Engineer: The target is the chromosome partitioning protein ParB from Machinavirus: MGTYREGPESTVTHRSHDYSVDALLDIAERHSLVQIPVSRIEWILNETTLDDERVKNADTDYPIIVLHEGSLYIVLDGAHRLAKAVAEGRDTIAAKILVPANLPKPVR

The starting nanobody, numbered sequentially along the chain, is: QVQLQESGGGLVQAGSSLRLACAATGSIDQILETGWYRQAPGKQRGMVAIIMLDGEIEYADSVKGRFTISRDNAKNTVYLQMNSLKPEDTATYYCHADVIEDEDDVTILPDYWGQGTQVTVSS

Modelled complex:
Amino acid sequence: MGTYREGPESTVTHRSHDYSVDALLDIAERHSLVQIPVSRIEWILNETTLDDERVKNADTDYPIIVLHEGSLYIVLDGAHRLAKAVAEGRDTIAAKILVPANLPKPVR
Amino acid sequence: QVQLQESGGGLVQAGSSLRLACAATGSIDQILETGWYRQAPGKQRGMVAIIMLDGEIEYADSVKGRFTISRDNAKNTVYLQMNSLKPEDTATYYCHADVIEDEDDVTILPDYWGQGTQVTVSS
């Protein structure tokens, strides 16, 4: 399960590789901002352990990072922001969409 | 706004071939994924074949080896070559695409569907 991790370097695990969140954010800066329908990505919330206090304090003004892979839209960063948007009844959330070719070199 | 238009359906005998085409027109920045779905009466709409931006292709197990998806990026057109057709391939075939539109304003990621083209395979 992909969860947000804190530490000296924040990472997200995808397909047995760990990716630096800072590297993902750097790559995402060059991508267009889109509003993605919550219905396409909310499935991740059933597979992610979330901290209720972090959901409450999340700032949905910051775009989430979403990977389009194998016909799925996978949240790589921003699960708590997505959960807050869902709880607020929003139909869309701001996102940057990456494809596999955009992924940085994994840190592991 | 993006529009998808299917063509190439029809009535054929089992063992025959058909080629479907789907042309996408409108304000297109990127097509993240595009392909074909089908729905027979009383059944759910199901994936037949999709091709992704990076060229990766997925097929439904029931059509592997008989159907081939291809794409002409210059024409924003996706094709489905259907060989060795069987009566169970009878369905309405829908073109689908996930598109990032070429707009100045904030873009909503939309999924687009064609109106469908009928394929009927008689025994």

Analyst: Every structure and binding outcome here is computed, not measured.

Engineer: What happens when the binder takes Asp54 to Glu in CDR2, with Thr107 to Leu and Asp111 to Glu in CDR3?

Analyst: Predicted affinity increases greatly, making this mutant the reference. Leu107 keeps threonine's backbone hydrogen bond to target Gln35 and adds nonpolar packing against target Val34. The longer Glu111 forms a salt bridge with target Arg40, which aspartate only grazed, and Glu54 just reaches target Val99 and Ala101. Any of the three could contribute.

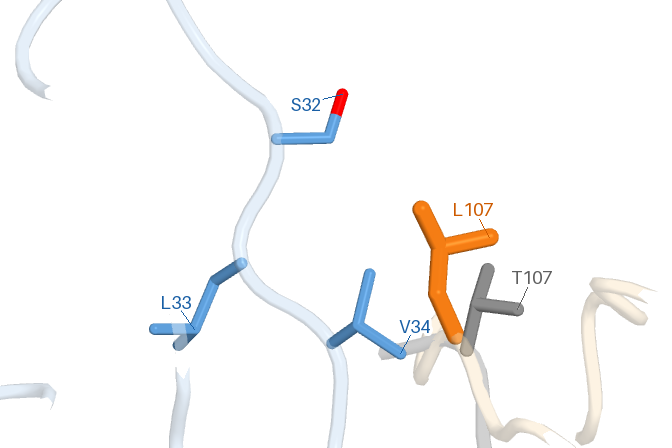
Thr107 to Leu beside target Ser32, Leu33 and Val34, with the old side chain gray, the new one orange and target residues blue. Dashes in these pictures mark polar contacts in a single prediction; a bond that most other predictions lack is treated as absent in the text.

Engineer: Next come Ile108 to Tyr and Pro110 to Glu, both in CDR3.

Analyst: The pair is predicted to be beneficial and joins the reference. Tyr108 rests against target Gln35, which isoleucine only brushed, plausibly because the ring offers a broader surface. Position 110 makes no lasting contact either way. Nearby, binder Ile100 gains packing with target Val34, and binder Leu109 with target Pro37.

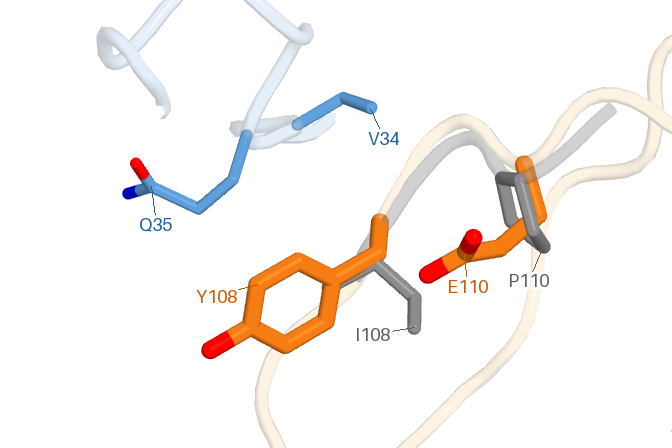
Ile108 to Tyr and Pro110 to Glu, with target Val34 and Gln35.

Engineer: What about Glu58 to Asn in CDR2, plus Ile100 to Val and Asp104 to Ser in CDR3?

Analyst: These are predicted to be neutral, so the reference stands. Valine still covers target Val34 despite being a carbon shorter. Position 58 only skims target Gly70 before and after, and 104 stays out of contact.

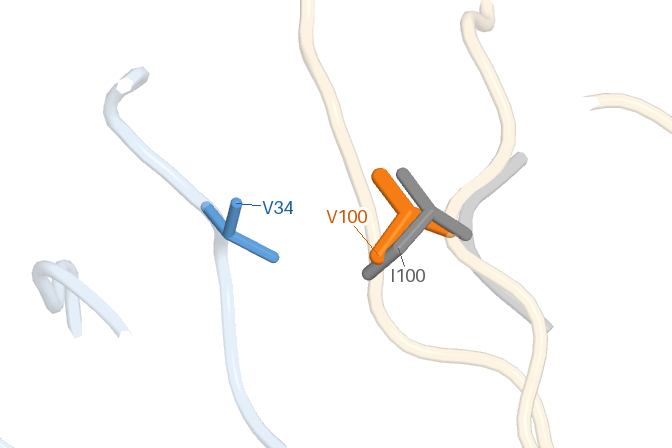
Ile100 to Val next to target Val34.

Engineer: And Asp98 to Gly, Leu109 to Gly and Glu111 to Arg, all in CDR3?

Analyst: Predicted affinity decreases sharply, and no reliable complex emerges. In the reference, Asp98 forms a salt bridge with target Arg40 and a hydrogen bond with target Tyr73, while Leu109 lies against target Ile36, Pro37 and Tyr73. Glycine supplies neither side chain, and Arg111 would probably repel target Arg40.

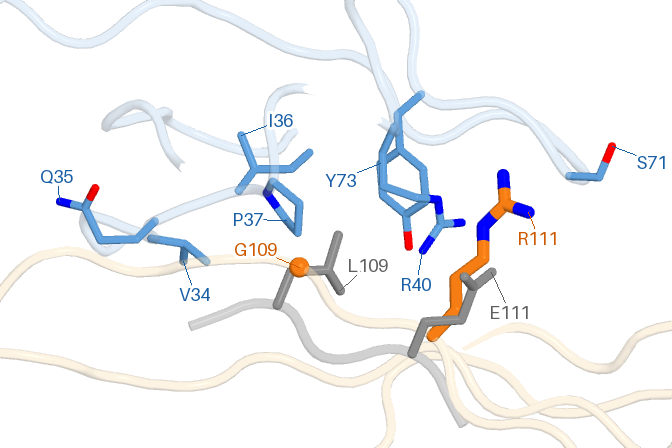
Leu109 to Gly and Glu111 to Arg, overlaid on the earlier pose near target Ile36, Pro37, Arg40 and Tyr73.

Engineer: Suppose we combine Leu32 to Lys in CDR1 with Ile100 to Arg and Leu109 to Ile.

Analyst: That is predicted to be strongly deleterious, leaving the binding mode unresolved. Leu32 lay lightly against target His68, Tyr73 and Ile97, and Ile100 against target Val34. Charges may fit these largely nonpolar surfaces poorly, and isoleucine at 109 branches closer to the backbone than leucine.

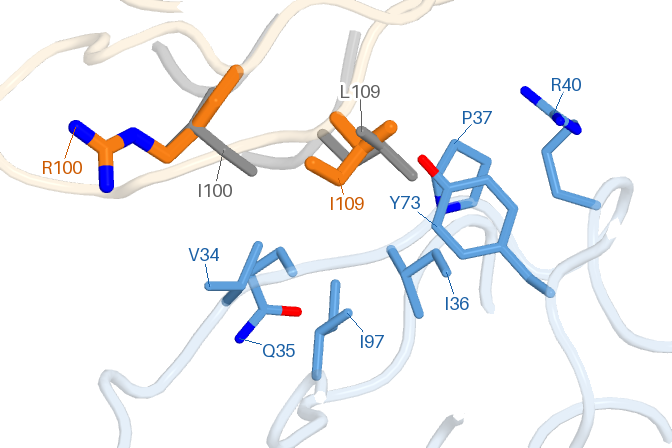
Leu109 to Ile and Ile100 to Arg, with target Val34, Ile36, Pro37 and Tyr73.

Engineer: How do Ile100 to Phe, Val106 to Thr and Leu109 to Phe fare in CDR3?

Analyst: There is a large decrease in predicted affinity. Both rings add target Ile97 to the old contacts, and Phe109 also reaches target Arg40. Position 106 still only grazes target Gln35. The contacts don't explain the loss, though the rings may be too bulky.

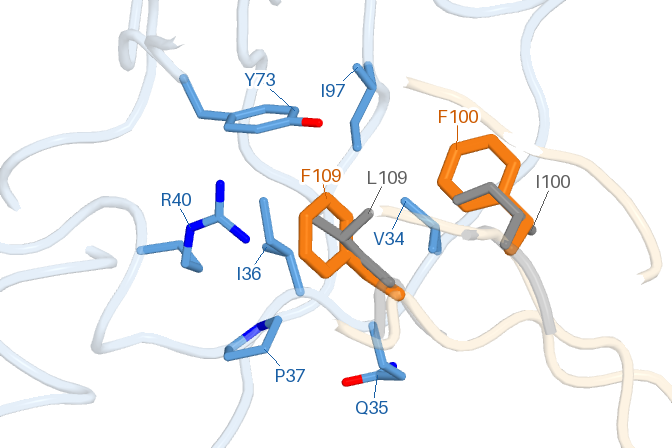
Leu109 to Phe and Ile100 to Phe, near target Val34, Arg40, Tyr73 and Ile97.

Engineer: Now take Tyr108 to Met and Leu109 to Pro.

Analyst: Predicted affinity decreases. Met108 packs against target Gln35 and Pro37, and Pro109 retains nonpolar contacts. But proline has no backbone NH to donate, and leucine's backbone hydrogen bond to target Gln35 disappears. Binder Asp98 also loses its salt bridge to target Arg40. Both losses may matter.

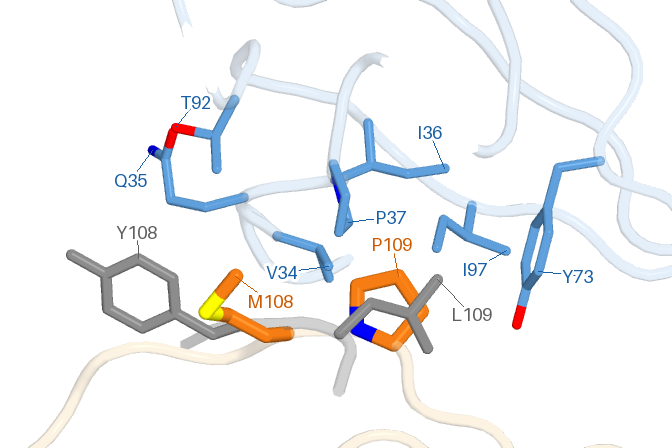
Leu109 to Pro and Tyr108 to Met, with target Gln35, Ile36, Pro37 and Tyr73.

Engineer: What of Glu33 to Pro in CDR1, alongside Asp98 to Gln and Leu109 to Ile?

Analyst: The combination is predicted to be highly deleterious, with no trustworthy pose. Glutamine lacks the charge that paired Asp98 with target Arg40. Proline may distort CDR1 where Glu33 lay against target His68, and Ile109 changes the shape presented to target Ile36, Pro37 and Tyr73.

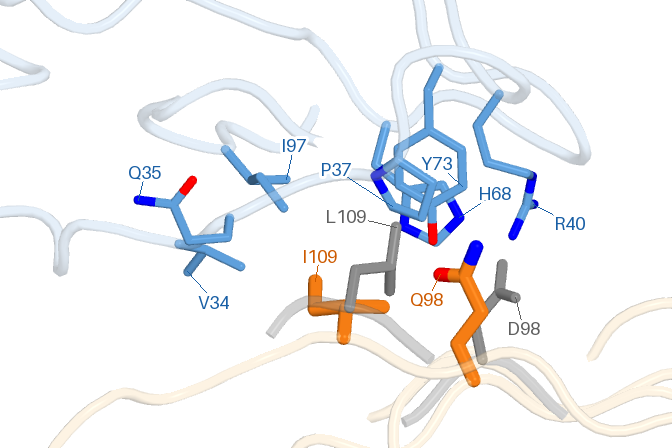
Leu109 to Ile and Asp98 to Gln, overlaid on the earlier pose near target Pro37, Arg40 and Tyr73.

Engineer: Consider one swap per loop: Asp29 to Phe in CDR1, Leu53 to Ser in CDR2 and His96 to Asp in CDR3.

Analyst: Predicted affinity increases, and all three enter the reference. Phe29 packs against target Ser32, where aspartate had no stable contact. Ser53 newly brushes target Val99, while Asp96 gives up histidine's faint contact with target Arg40. Binder Leu32 settles onto target Tyr73 and Ile97, and binder Glu33 hydrogen-bonds to target His68, so a better-seated CDR1 may be the reason. Binder Glu111 loses its salt bridge, suggesting that bridge is dispensable.

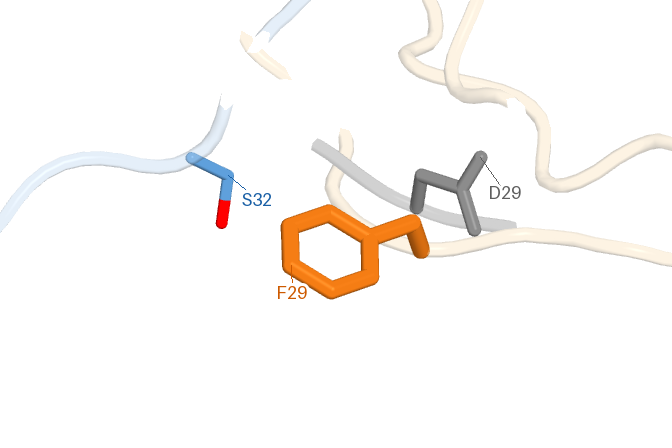
Asp29 to Phe beside target Ser32, with the old binder overlaid on the new pose.

Engineer: Where do Glu33 to Thr, Tyr108 to Trp and Glu111 to Trp leave us?

Analyst: They are predicted to be deleterious. Thr33 keeps the hydrogen bond to target His68 but trades target Ser71 for the backbone of target Gly70. Trp108 adds target Thr92 to its Gln35 contact, and position 111 remains marginal. Binder Leu32 slips off target Ile97, which might contribute, but no swap stands out.

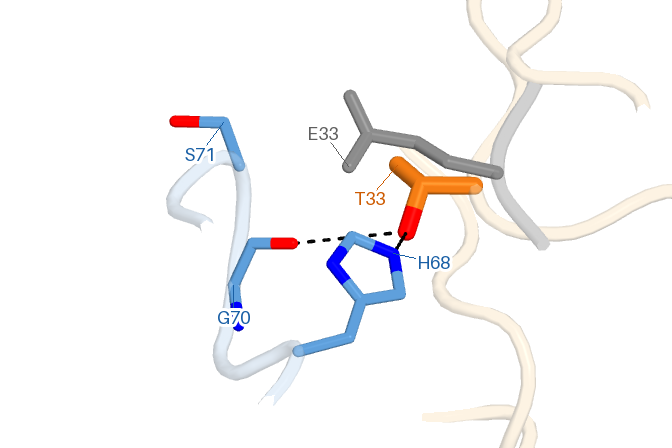
Glu33 to Thr, with target His68, Gly70 and Ser71.

Engineer: What follows from Leu32 to Glu and Leu107 to Ala?

Analyst: Predicted affinity decreases steeply. Glu32 only skims target His68 and Tyr73, losing leucine's packing against target Tyr73 and Ile97; a carboxylate probably suits that greasy patch badly. Ala107 keeps its backbone bond and its contact with target Val34, though it has less surface to bury.

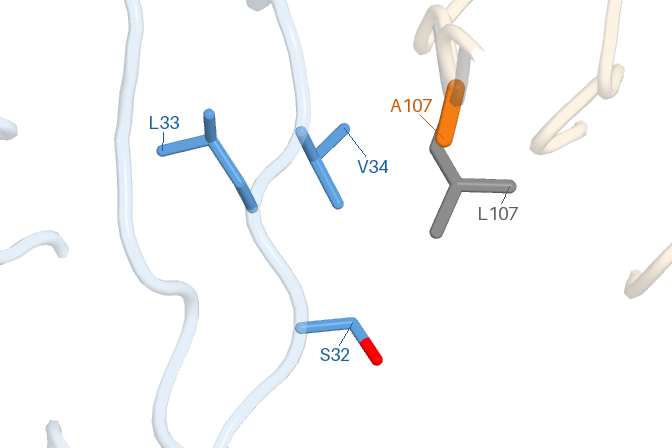
Leu107 to Ala beside target Ser32, Leu33 and Val34.

Engineer: And Glu33 to Gly, Leu109 to Val and Glu111 to Thr?

Analyst: A large decrease in affinity is predicted. Gly33 loses the hydrogen bonds to target His68 and Ser71. Val109 keeps leucine's partners, and Thr111 gains a hydrogen bond to target Arg40, but binder Asp98 loses its bond to target Tyr73. The shorter valine may fill its site less well.

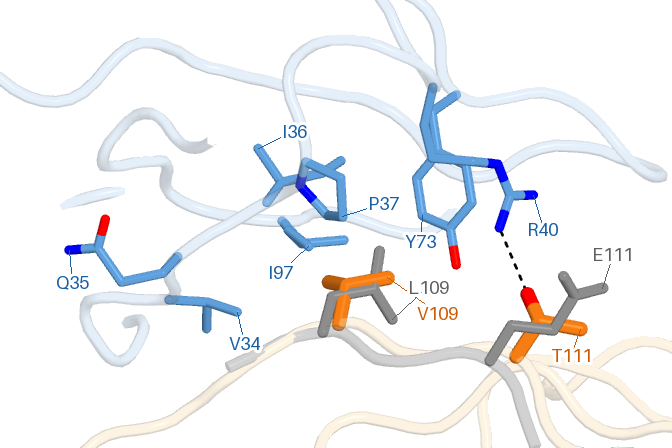
Leu109 to Val and Glu111 to Thr, near target Ile36, Pro37, Arg40 and Tyr73.

Engineer: How about Leu32 to Ile, Leu107 to Phe and Tyr108 to Gly?

Analyst: This set is predicted to be severely deleterious, and the binder cannot be placed with confidence. Glycine removes the ring that lay against target Gln35 and may loosen CDR3. The other swaps reshape side chains that met target Tyr73, Ile97 and Val34.

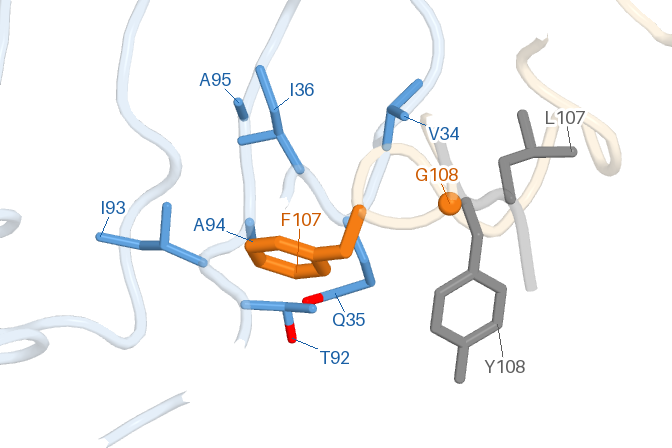
Leu107 to Phe and Tyr108 to Gly, overlaid on the earlier pose near target Val34 and Gln35.

Engineer: What does Met52 to Phe in CDR2 do with Asp98 to Ser and Leu107 to Val?

Analyst: Predicted affinity decreases greatly, with no dependable pose. Serine cannot replace Asp98's salt bridge to target Arg40. A rigid ring may also fit poorly where flexible Met52 met target His68 and Gly70, and valine has less reach toward target Val34.

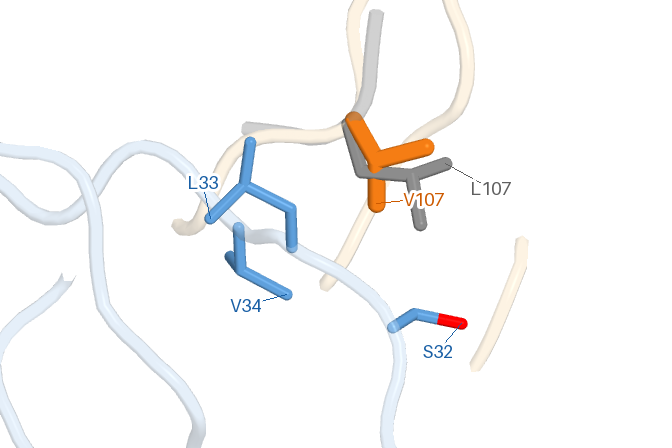
Leu107 to Val beside target Ser32, Leu33 and Val34.

Engineer: Take Glu33 to Ala, Glu54 to Tyr and Leu107 to Phe.

Analyst: Together they are predicted to be neutral, so the reference is kept. Ala33 gives up the hydrogen bonds to target His68 and Ser71. Tyr54 retains target Val99, adds target Pro100 and hydrogen-bonds to the backbone of target Gly70. Phe107 keeps leucine's contacts and adds target Ser32. Gains may offset losses, and phenylalanine at 107 alone is unlikely to explain the earlier lost pose.

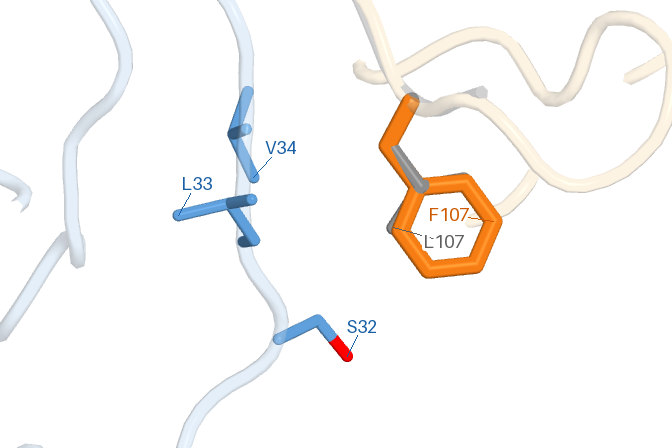
Leu107 to Phe beside target Ser32, Leu33 and Val34.

Engineer: What about Glu33 to Ile, Leu107 to Glu and Leu109 to Gln?

Analyst: These are predicted to be strongly deleterious, and no credible complex forms. Isoleucine cannot make Glu33's side-chain hydrogen bonds. Polar groups also replace the leucines covering target Val34, Ile36, Pro37 and Tyr73, where shedding their water would likely be costly.

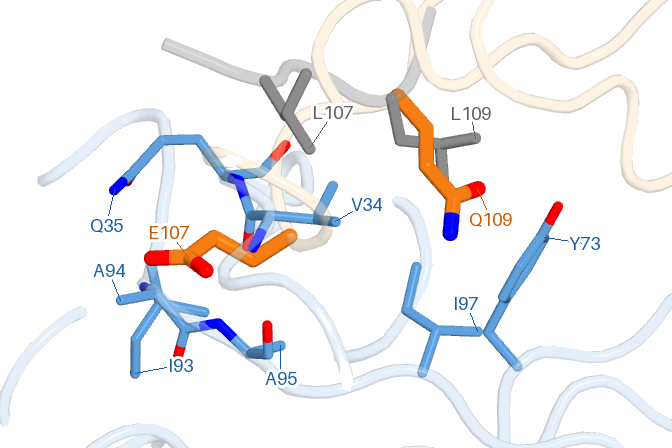
Leu109 to Gln and Leu107 to Glu, overlaid on the earlier pose near target Val34, Gln35, Tyr73 and Ile97.

Engineer: Which design comes out best overall?

Analyst: The reference carrying Phe29, Ser53, Glu54, Asp96, Leu107, Tyr108, Glu110 and Glu111. Its modelled interface is confident, and its predicted affinity is far above the start's: QVQLQESGGGLVQAGSSLRLACAATGSIFQILETGWYRQAPGKQRGMVAIIMSEGEIEYADSVKGRFTISRDNAKNTVYLQMNSLKPEDTATYYCDADVIEDEDDVLYLEEYWGQGTQVTVSS

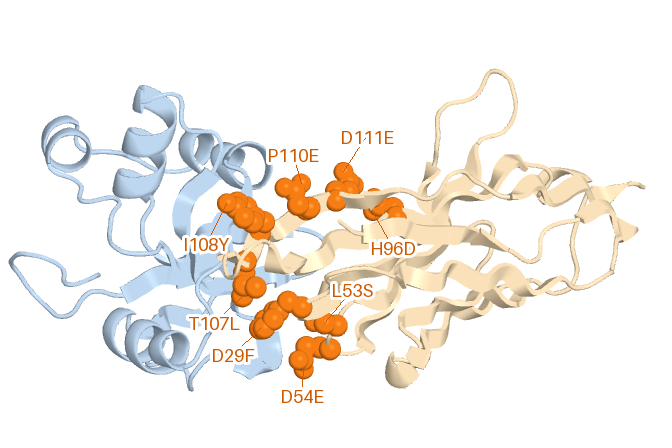
The final complex, with the target pale blue, the binder pale orange and side chains that differ from the start as orange spheres.

Engineer: So what does this target want from a binder?

Analyst: The predictions favor a CDR3 lying along the target's strand, with binder positions 107 and 109 making backbone hydrogen bonds to target Gln35. They favor leucine at 109 against target Ile36, Pro37 and Tyr73, a sizeable nonpolar residue at 107 and isoleucine or valine at 100 against target Val34, and tyrosine at 108 against target Gln35. Binder Asp98 supplies the charge for target Arg40 and a hydrogen bond to target Tyr73.

In the other loops, they favor Leu32 against target Tyr73 and Ile97, supported by Phe29 against target Ser32 and Met52 against target His68 and Gly70. Binder Glu33 bonds to target His68 and Ser71 but appears replaceable when other contacts compensate.

They argue against charged or polar groups on the nonpolar patches, and against replacing binder Leu32, Asp98 or Leu109, even with similar residues. Every mutant changing one of those three loses predicted affinity, although the swaps always come in groups, so their individual roles remain inferred.